# Changing a minibinder against acyl carrier protein

The target is acyl carrier protein from Actinomycetes.

Target sequence: MDAHSPEPLDFITAYLAQTFAVPPEKLTAEATFASLDLDSIAQVELFVTLSDHYGVELDDSQASGRLTLGQTADLLRAELARARVGGASAMRTHG

Starting binder sequence: PSDFELEFMGNDRQFYFLIGTYDELTVEIGLLEAKGKLSPKEEERYREYVNFRRAVMNKLKKLDARMKELEVLIAEERARRANQ

The predicted pose of the binder on its target:
């Protein structure tokens, strides 16, 4: 059981702090990509990195300056949940 | 449109979006290459952009492979309908 996977928001904030030198005090769930001065390249890079790290397929065209870190984490959580359901589909119903 | 056709359209849209990202990275990489001498920070940014452009290309390859797979499935659907 992979309960030790990083929380999506924790990973996003650590990545932005390390890779884009975003000040930690700006890294809140309510912060938009635009408010962090992340351009379109950086926004897509985050999405591609998240997809690769978590093994999911985010829709990179949803990256925009108005998207918040919390909303990005929600998108990632939703895709992780879909992957878990797909992997657990061997569970049978007594029908 | 069928579910396969809808998936193809979504992947096609994402594919052309990422082509735009690839082109933006190519411009930025070219600007750094044209400077002749890069600071240590600029060299790091250059390497990151080159690596990211490669990652975008890998994503484009994955989308292309899935779209080719969908083309076969769509063609099979159309053949069934044409034989009715």
């Amino acid at each position: 059981m992979d309960a030790h996977s990083p929380e999506p928001l924790d990973f996003i904030t650590a990545y932005l702090a390390q890779t884009f030198a975003v000040p930690p005090e700006k890294l809140t769930a309510e912060a938009t990509f635009a408010s962090l001065d992340l351009d379109s390249i950086a926004q897509v890079e985050l999405f591609v990195t998240l997809s690769d790290h978590y093994g999911v397929e985010l829709d990179d065209s949803q990256a925009s300056g108005r998207l918040t870190l919390g909303q990005t984490a929600d998108l990632l959580r939703a895709e992780l949940a879909r992957a878990r359901v797909g992997g657990a589909s061997a569970m049978r119903t007594h029908g | 449109p069928s579910d396969f056709e809808l998936e193809f359209m979504g992947n096609d849209r994402q594919f052309y979006f990422l082509i735009g990202t690839y082109d933006e990275l190519t411009v930025e990489i070219g600007l750094l290459e044209a400077k002749g001498k890069l600071s240590p920070k600029e060299e790091e940014r250059y390497r990151e952009y080159v690596n990211f452009r490669r990652a975008v290309m890998n994503k484009l390859k994955k989308l292309d492979a899935r779209m080719k797979e969908l083309e076969v499935l769509i063609a099979e659907e159309r053949a069934r309908r044409a034989n009715q």

All structures and shifts in binding described here are computed, not measured.

## Phe17→Asn

Binder Phe17, in helix 1, rests against target Val44, Asp60 and Ser61. Does Phe17→Asn help or hurt?

Prediction: It hurts, and no reliable pose emerges. A small amide probably cannot replace the ring's packing.

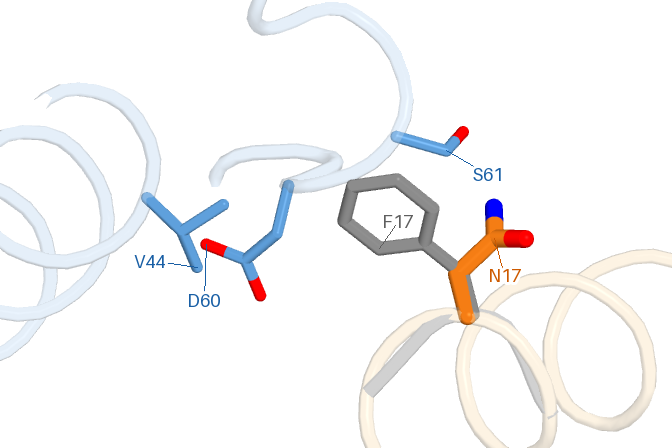
Phe17→Asn overlaid on the earlier pose, with the old side chain gray, the new one orange and target Val44, Asp60 and Ser61 blue. Only one of the repeated predictions is pictured each time, with dashes for its possible hydrogen bonds; the description keeps to bonds found in a majority of the models.

## Phe52→His and Lys59→Tyr

In binder helix 2, Phe52 covers target Ile41, Val44, Glu45 and Val48, while Lys59 pairs with target Asp60. Do these changes gain affinity?

Prediction: No, they reduce it, leaving the pose uncertain. Added polarity at 52 or lost charge at 59 could be responsible.

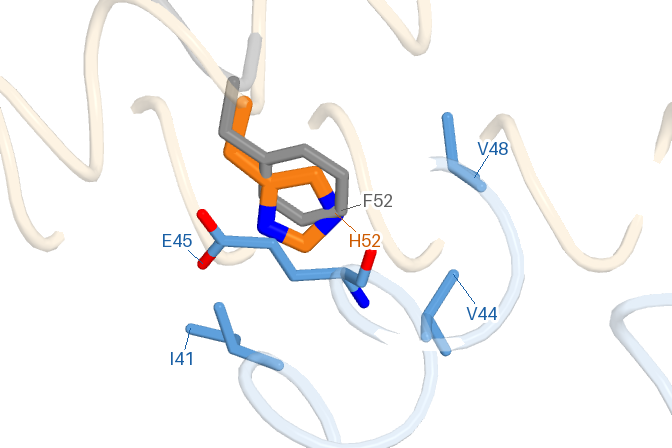
Phe52→His overlaid on the earlier pose, beside target Ile41, Val44, Glu45 and Val48.

## Gln14→Tyr

Binder Gln14, in helix 1, touches target Asp59 and hydrogen-bonds to Asp60. Is Gln14→Tyr affinity-enhancing, affinity-reducing or neutral?

Prediction: Affinity-reducing, with no dependable pose. Tyrosine may be too bulky to preserve that hydrogen bond.

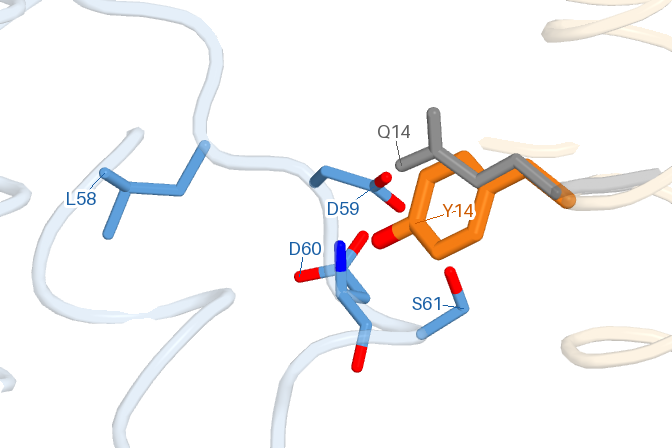
Gln14→Tyr overlaid on the earlier pose, near target Asp59 and Asp60.

## Glu24→Ile and Glu48→Tyr

Binder Glu24 hydrogen-bonds to target Ser40 and touches Ile41; binder Glu48 has no consistent partner. How do these changes affect affinity?

Prediction: Affinity decreases, and placement is uncertain. Isoleucine's inability to bond to Ser40 may contribute.

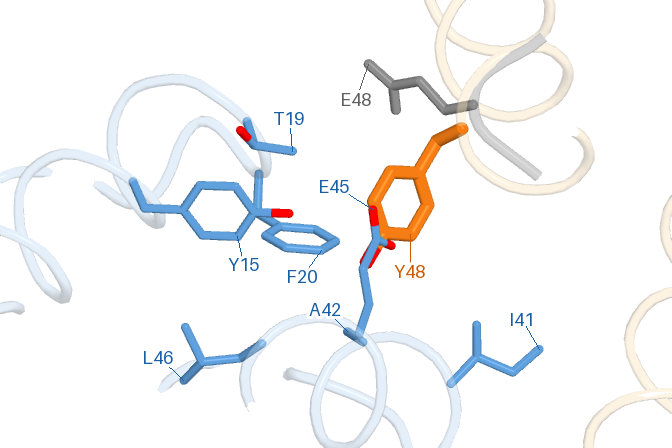
Glu48→Tyr overlaid on the earlier pose, near target Thr19, Phe20 and Glu45.

## Phe17→Ile

Isoleucine replaces the binder ring lying against target Val44, Asp60 and Ser61. Would you keep this candidate or drop it?

Prediction: Drop it; binding suffers. The pose is unresolved, and hydrophobicity alone seems insufficient here.

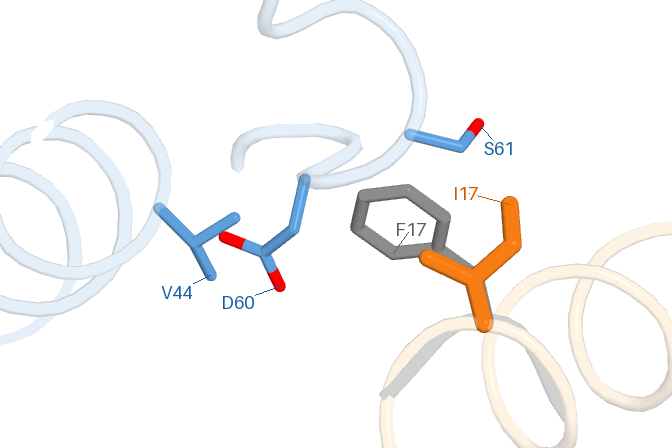
Phe17→Ile overlaid on the earlier pose, beside target Val44, Asp60 and Ser61.

## Phe17→Leu and Glu24→Leu

Binder Phe17 meets target Val44, Asp60 and Ser61, while Glu24 meets target Ser40 and Ile41. Do two leucines help or hurt?

Prediction: They hurt, giving no trustworthy pose. Losing the flat ring, the hydrogen bond or both could explain it.

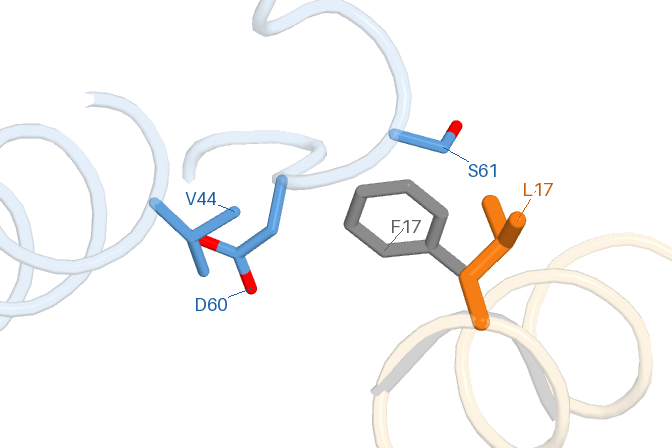
Phe17→Leu overlaid on the earlier pose, beside target Val44, Asp60 and Ser61.

## Gln14→Asn and Glu44→Tyr

Binder Gln14 contacts target Asp59 and Asp60; binder Glu44, in helix 2, makes no lasting contact. Do these changes gain affinity?

Prediction: Yes, affinity improves, and both carry forward. Asn14 hydrogen-bonds to and nestles against target Asp60, while Tyr44 grazes target Thr19. The shorter amide may fit better, but neither change is tested alone.

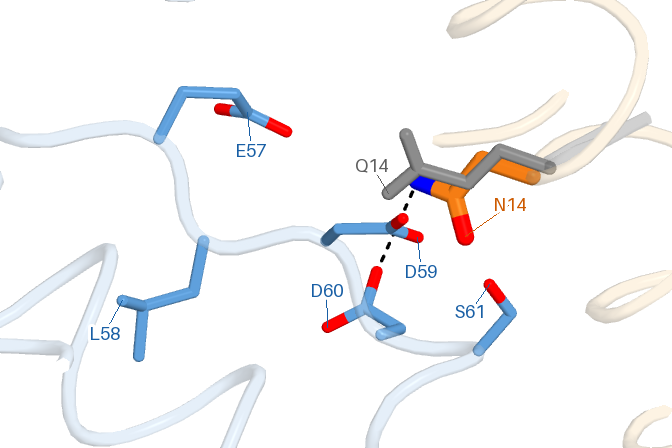
Gln14→Asn beside target Leu58, Asp59 and Asp60.

## Arg13→Ser and Asn14→Asp

Binder Arg13 forms a salt bridge with target Asp59, and Asn14 bonds to target Asp60. Is this candidate affinity-enhancing, affinity-reducing or neutral?

Prediction: Strongly affinity-reducing, with no reliable pose. Removing a positive charge and adding a negative one probably suits this acidic patch poorly.

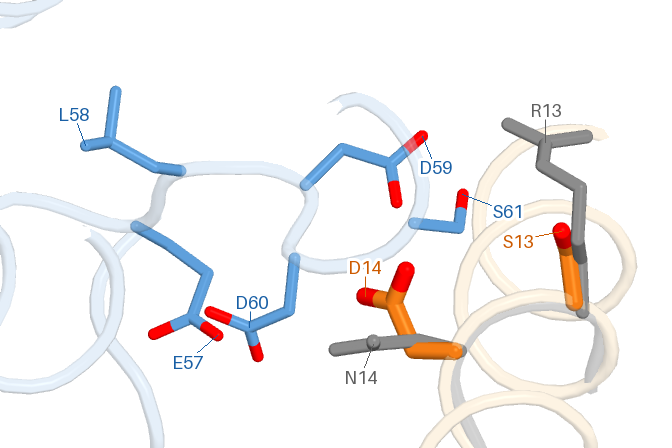
Arg13→Ser and Asn14→Asp overlaid on the earlier pose, near target Asp59 and Asp60.

## Glu28→Asp and Lys59→Arg

Binder Glu28 brushes target Ile41, while Lys59 now bridges target Glu57 and Asp60. How do these changes affect affinity?

Prediction: Affinity decreases sharply, and the pose is uncertain. Both charges are preserved, so side-chain length or shape probably matters.

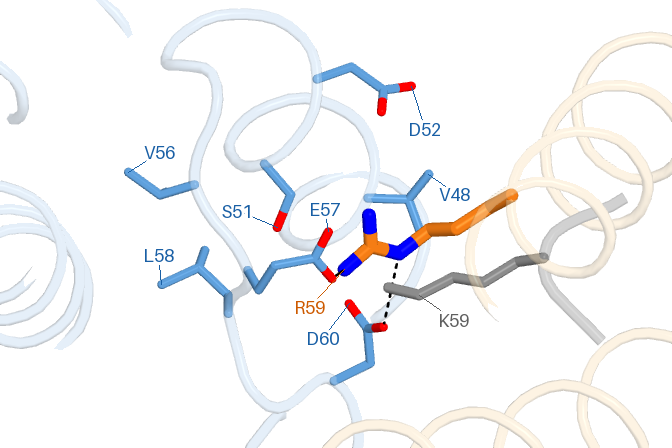
Lys59→Arg near target Glu57, Leu58 and Asp60.

## Asn14→Gln and Glu24→Asp

Binder Asn14 bonds to and presses against target Asp60; binder Glu24 contacts target Ser40 and Ile41. Would you keep these changes or drop them?

Prediction: Drop them; binding suffers. Gln14 retains the hydrogen bond without the packing, and Asp24 touches Ile41 but loses Ser40. Either loss could matter.

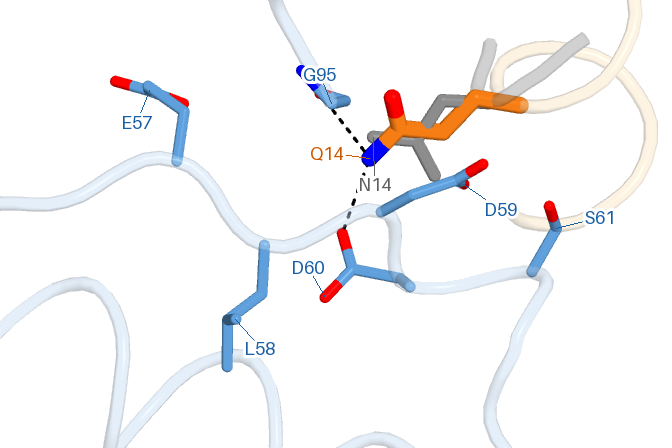
Asn14→Gln beside target Asp59 and Asp60.

## Tyr49→Asn

Binder Tyr49, in helix 2, leans on target Ile41. Does Tyr49→Asn help or hurt?

Prediction: It hurts, leaving placement unclear. Asparagine is probably too small and polar to cover that hydrophobic side chain.

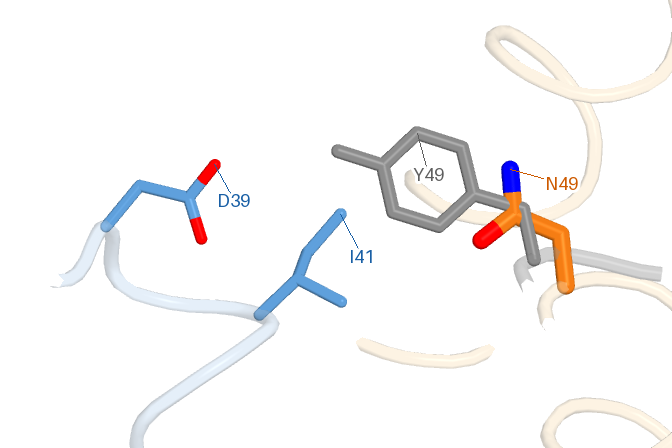
Tyr49→Asn near target Asp39 and Ile41.

## Leu25→Phe

Binder Leu25, in helix 1, also touches target Ile41. Is Leu25→Phe a gain-of-affinity change?

Prediction: No, it reduces affinity. No clear pose emerges, though the larger, rigid ring may crowd this spot.

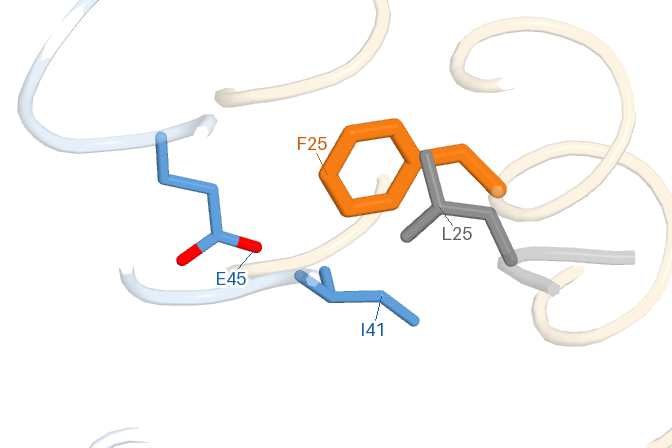
Leu25→Phe near target Ile41 and Glu45.

## Thr21→Met and Lys59→Arg

Binder Thr21 sits against target Val44, and Lys59 pairs with target Glu57 and Asp60. Is this candidate affinity-enhancing, affinity-reducing or neutral?

Prediction: Affinity-reducing. Met21 reaches target Ile41 as well as Val44. Arg59 keeps Asp60 and bonds to the backbone of target Leu58, but loses Glu57. That loss may outweigh the additions, though methionine could also be responsible.

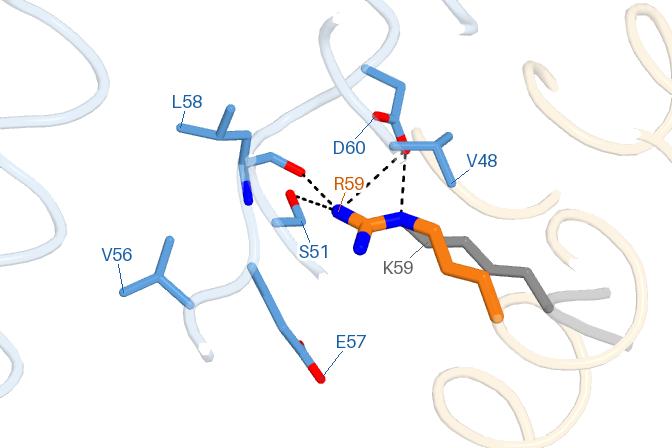
Lys59→Arg beside target Glu57, Leu58 and Asp60.

## Arg13→Leu and Arg66→Met

Binder Arg13 pairs with target Asp59; binder Arg66 has no regular partner. How do these changes affect affinity?

Prediction: Affinity decreases, without a dependable pose. Losing a polar contact at 13, or positive charge overall, may be the cause.

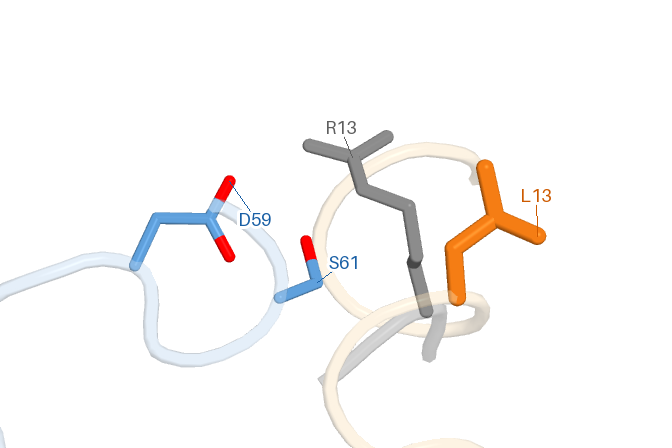
Arg13→Leu near target Asp59 and Ser61.

## Lys62→Arg

Binder Lys62, in helix 2, makes no persistent target contact. Would you keep Lys62→Arg or drop it?

Prediction: Keep it; binding improves greatly, making this the best design so far. Arg62 forms salt bridges with target Asp52 and Glu57, probably because its longer reach and broad charged tip span both. Binder Tyr44 and Lys59 also gain hydrogen bonds to the target backbone, at Thr19 and Leu58 respectively.

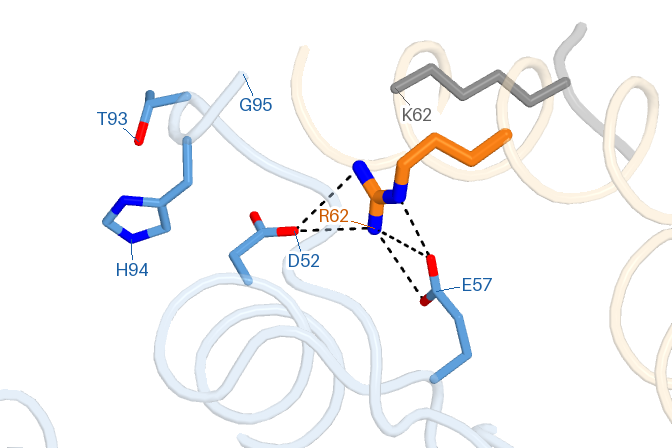
Lys62→Arg beside target Asp52 and Glu57.

## Phe17→Gln and Thr21→Ala

Binder Phe17 covers target Val44, Asp60 and Ser61, while binder Thr21 now only skims Val44. Do these changes help or hurt?

Prediction: They hurt badly, and the pose is unresolved. Losing the ring is the likelier cause, given the earlier single changes at 17.

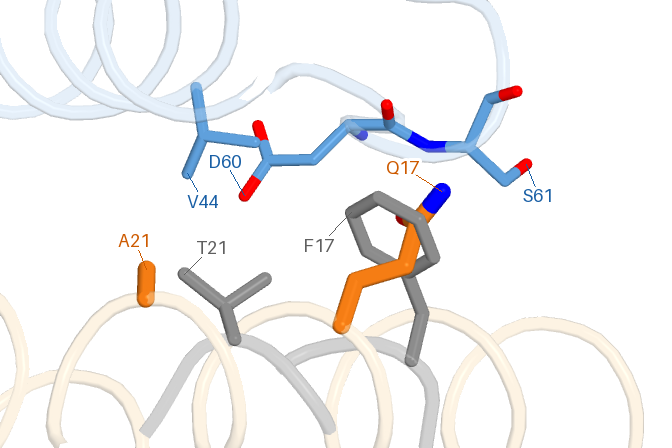
Phe17→Gln and Thr21→Ala near target Val44, Asp60 and Ser61.

## Ala55→Gly and Lys59→Leu

Binder Ala55 lightly touches target Val48. Binder Lys59 bridges target Glu57 and Asp60 and hydrogen-bonds to Ser51 and the Leu58 backbone. Do these changes gain affinity?

Prediction: No, affinity falls steeply, with no reliable pose. Leucine cannot make those polar contacts, and glycine may loosen helix 2.

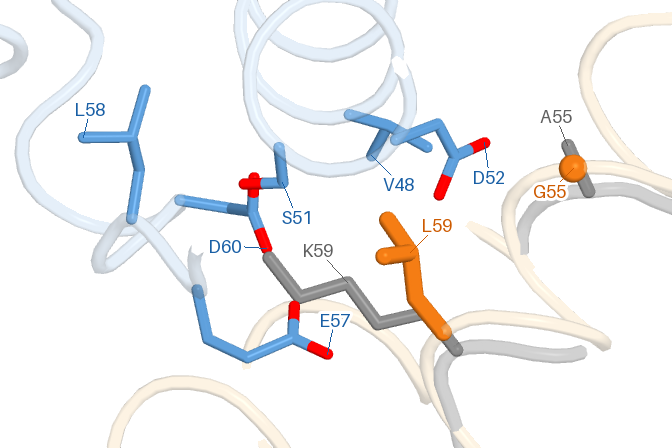
Ala55→Gly and Lys59→Leu overlaid on the earlier pose, near target Val48, Glu57 and Asp60.

## Arg13→His and Glu48→Arg

Binder Arg13 pairs with target Asp59, while binder Glu48 sits near the like charge of target Glu45. Is this candidate affinity-enhancing, affinity-reducing or neutral?

Prediction: Strongly affinity-enhancing, and both changes carry forward. His13 hydrogen-bonds to target Ser61. Arg48 forms a salt bridge with target Glu45 and lies against Thr19 and Phe20, while binder Leu25 loses its packing against target Ile41. Turning repulsion into attraction plausibly helps, though the two changes' effects cannot be separated.

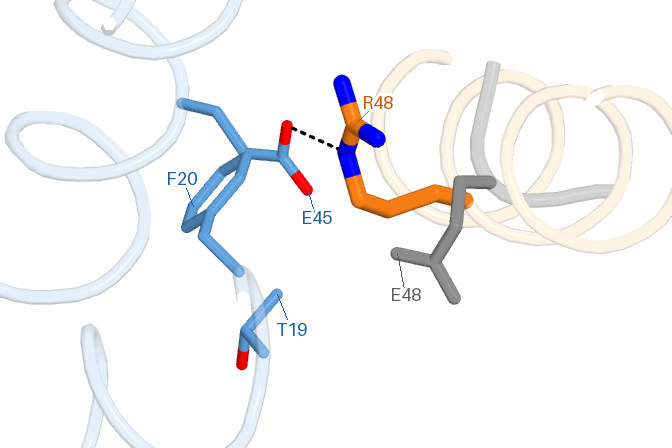
Glu48→Arg beside target Thr19, Phe20 and Glu45.

## Phe52→Leu

Binder Phe52 covers target Ile41, Val44, Glu45 and Val48. How does Phe52→Leu affect affinity?

Prediction: There is no discernible effect, and Phe52 stays. Leu52 retains only Glu45 and Val48, and binder Lys59 loses its bond to target Ser51. Binder Thr21 and Leu25 settle against target Val44 and Ile41 respectively, which may compensate.

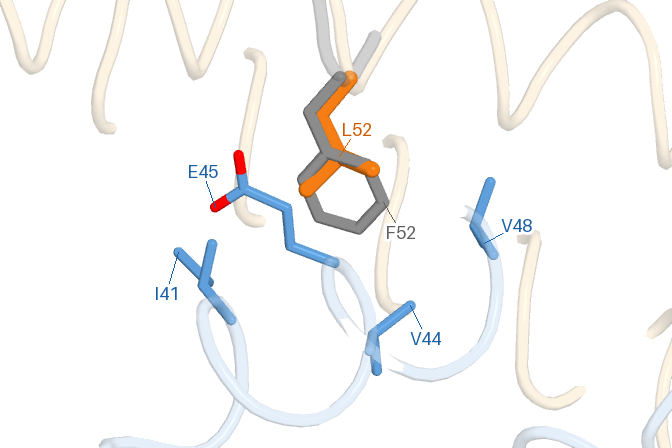
Phe52→Leu beside target Ile41, Val44, Glu45 and Val48.

## What this target wants from a binder

The best design overall carries Arg13→His, Gln14→Asn, Glu44→Tyr, Glu48→Arg and Lys62→Arg. It is predicted to bind far better than the start, with a confidently modelled interface.

Final sequence: PSDFELEFMGNDHNFYFLIGTYDELTVEIGLLEAKGKLSPKEEYRYRRYVNFRRAVMNKLKRLDARMKELEVLIAEERARRANQ

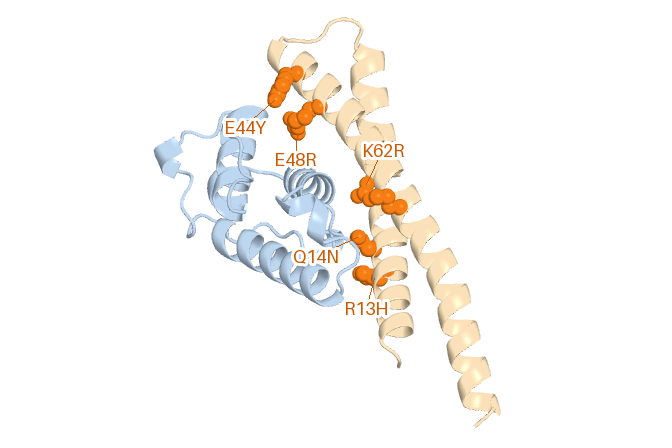
The final complex, with the target pale blue, the binder pale orange and side chains that differ from the start as orange spheres.

The predictions favor hydrophobic cover for target Ile41, Val44 and Val48, supplied by binder Phe17, Tyr49 and either phenylalanine or leucine at 52. Around it, they favor positive side chains facing acids: Arg48 at target Glu45, Lys59 at target Glu57 and Asp60, and Arg62 at target Asp52 and Glu57. Binder His13, Asn14 and Tyr44 add hydrogen bonds, although these three and Arg48 enter only in paired changes.

The predictions disfavor replacing Phe17, enlarging Leu25 to phenylalanine or shrinking Tyr49 to asparagine. On the less direct evidence of paired changes, they also disfavor an acid at 14 and replacing Glu24 or Lys59, even with a residue of the same charge.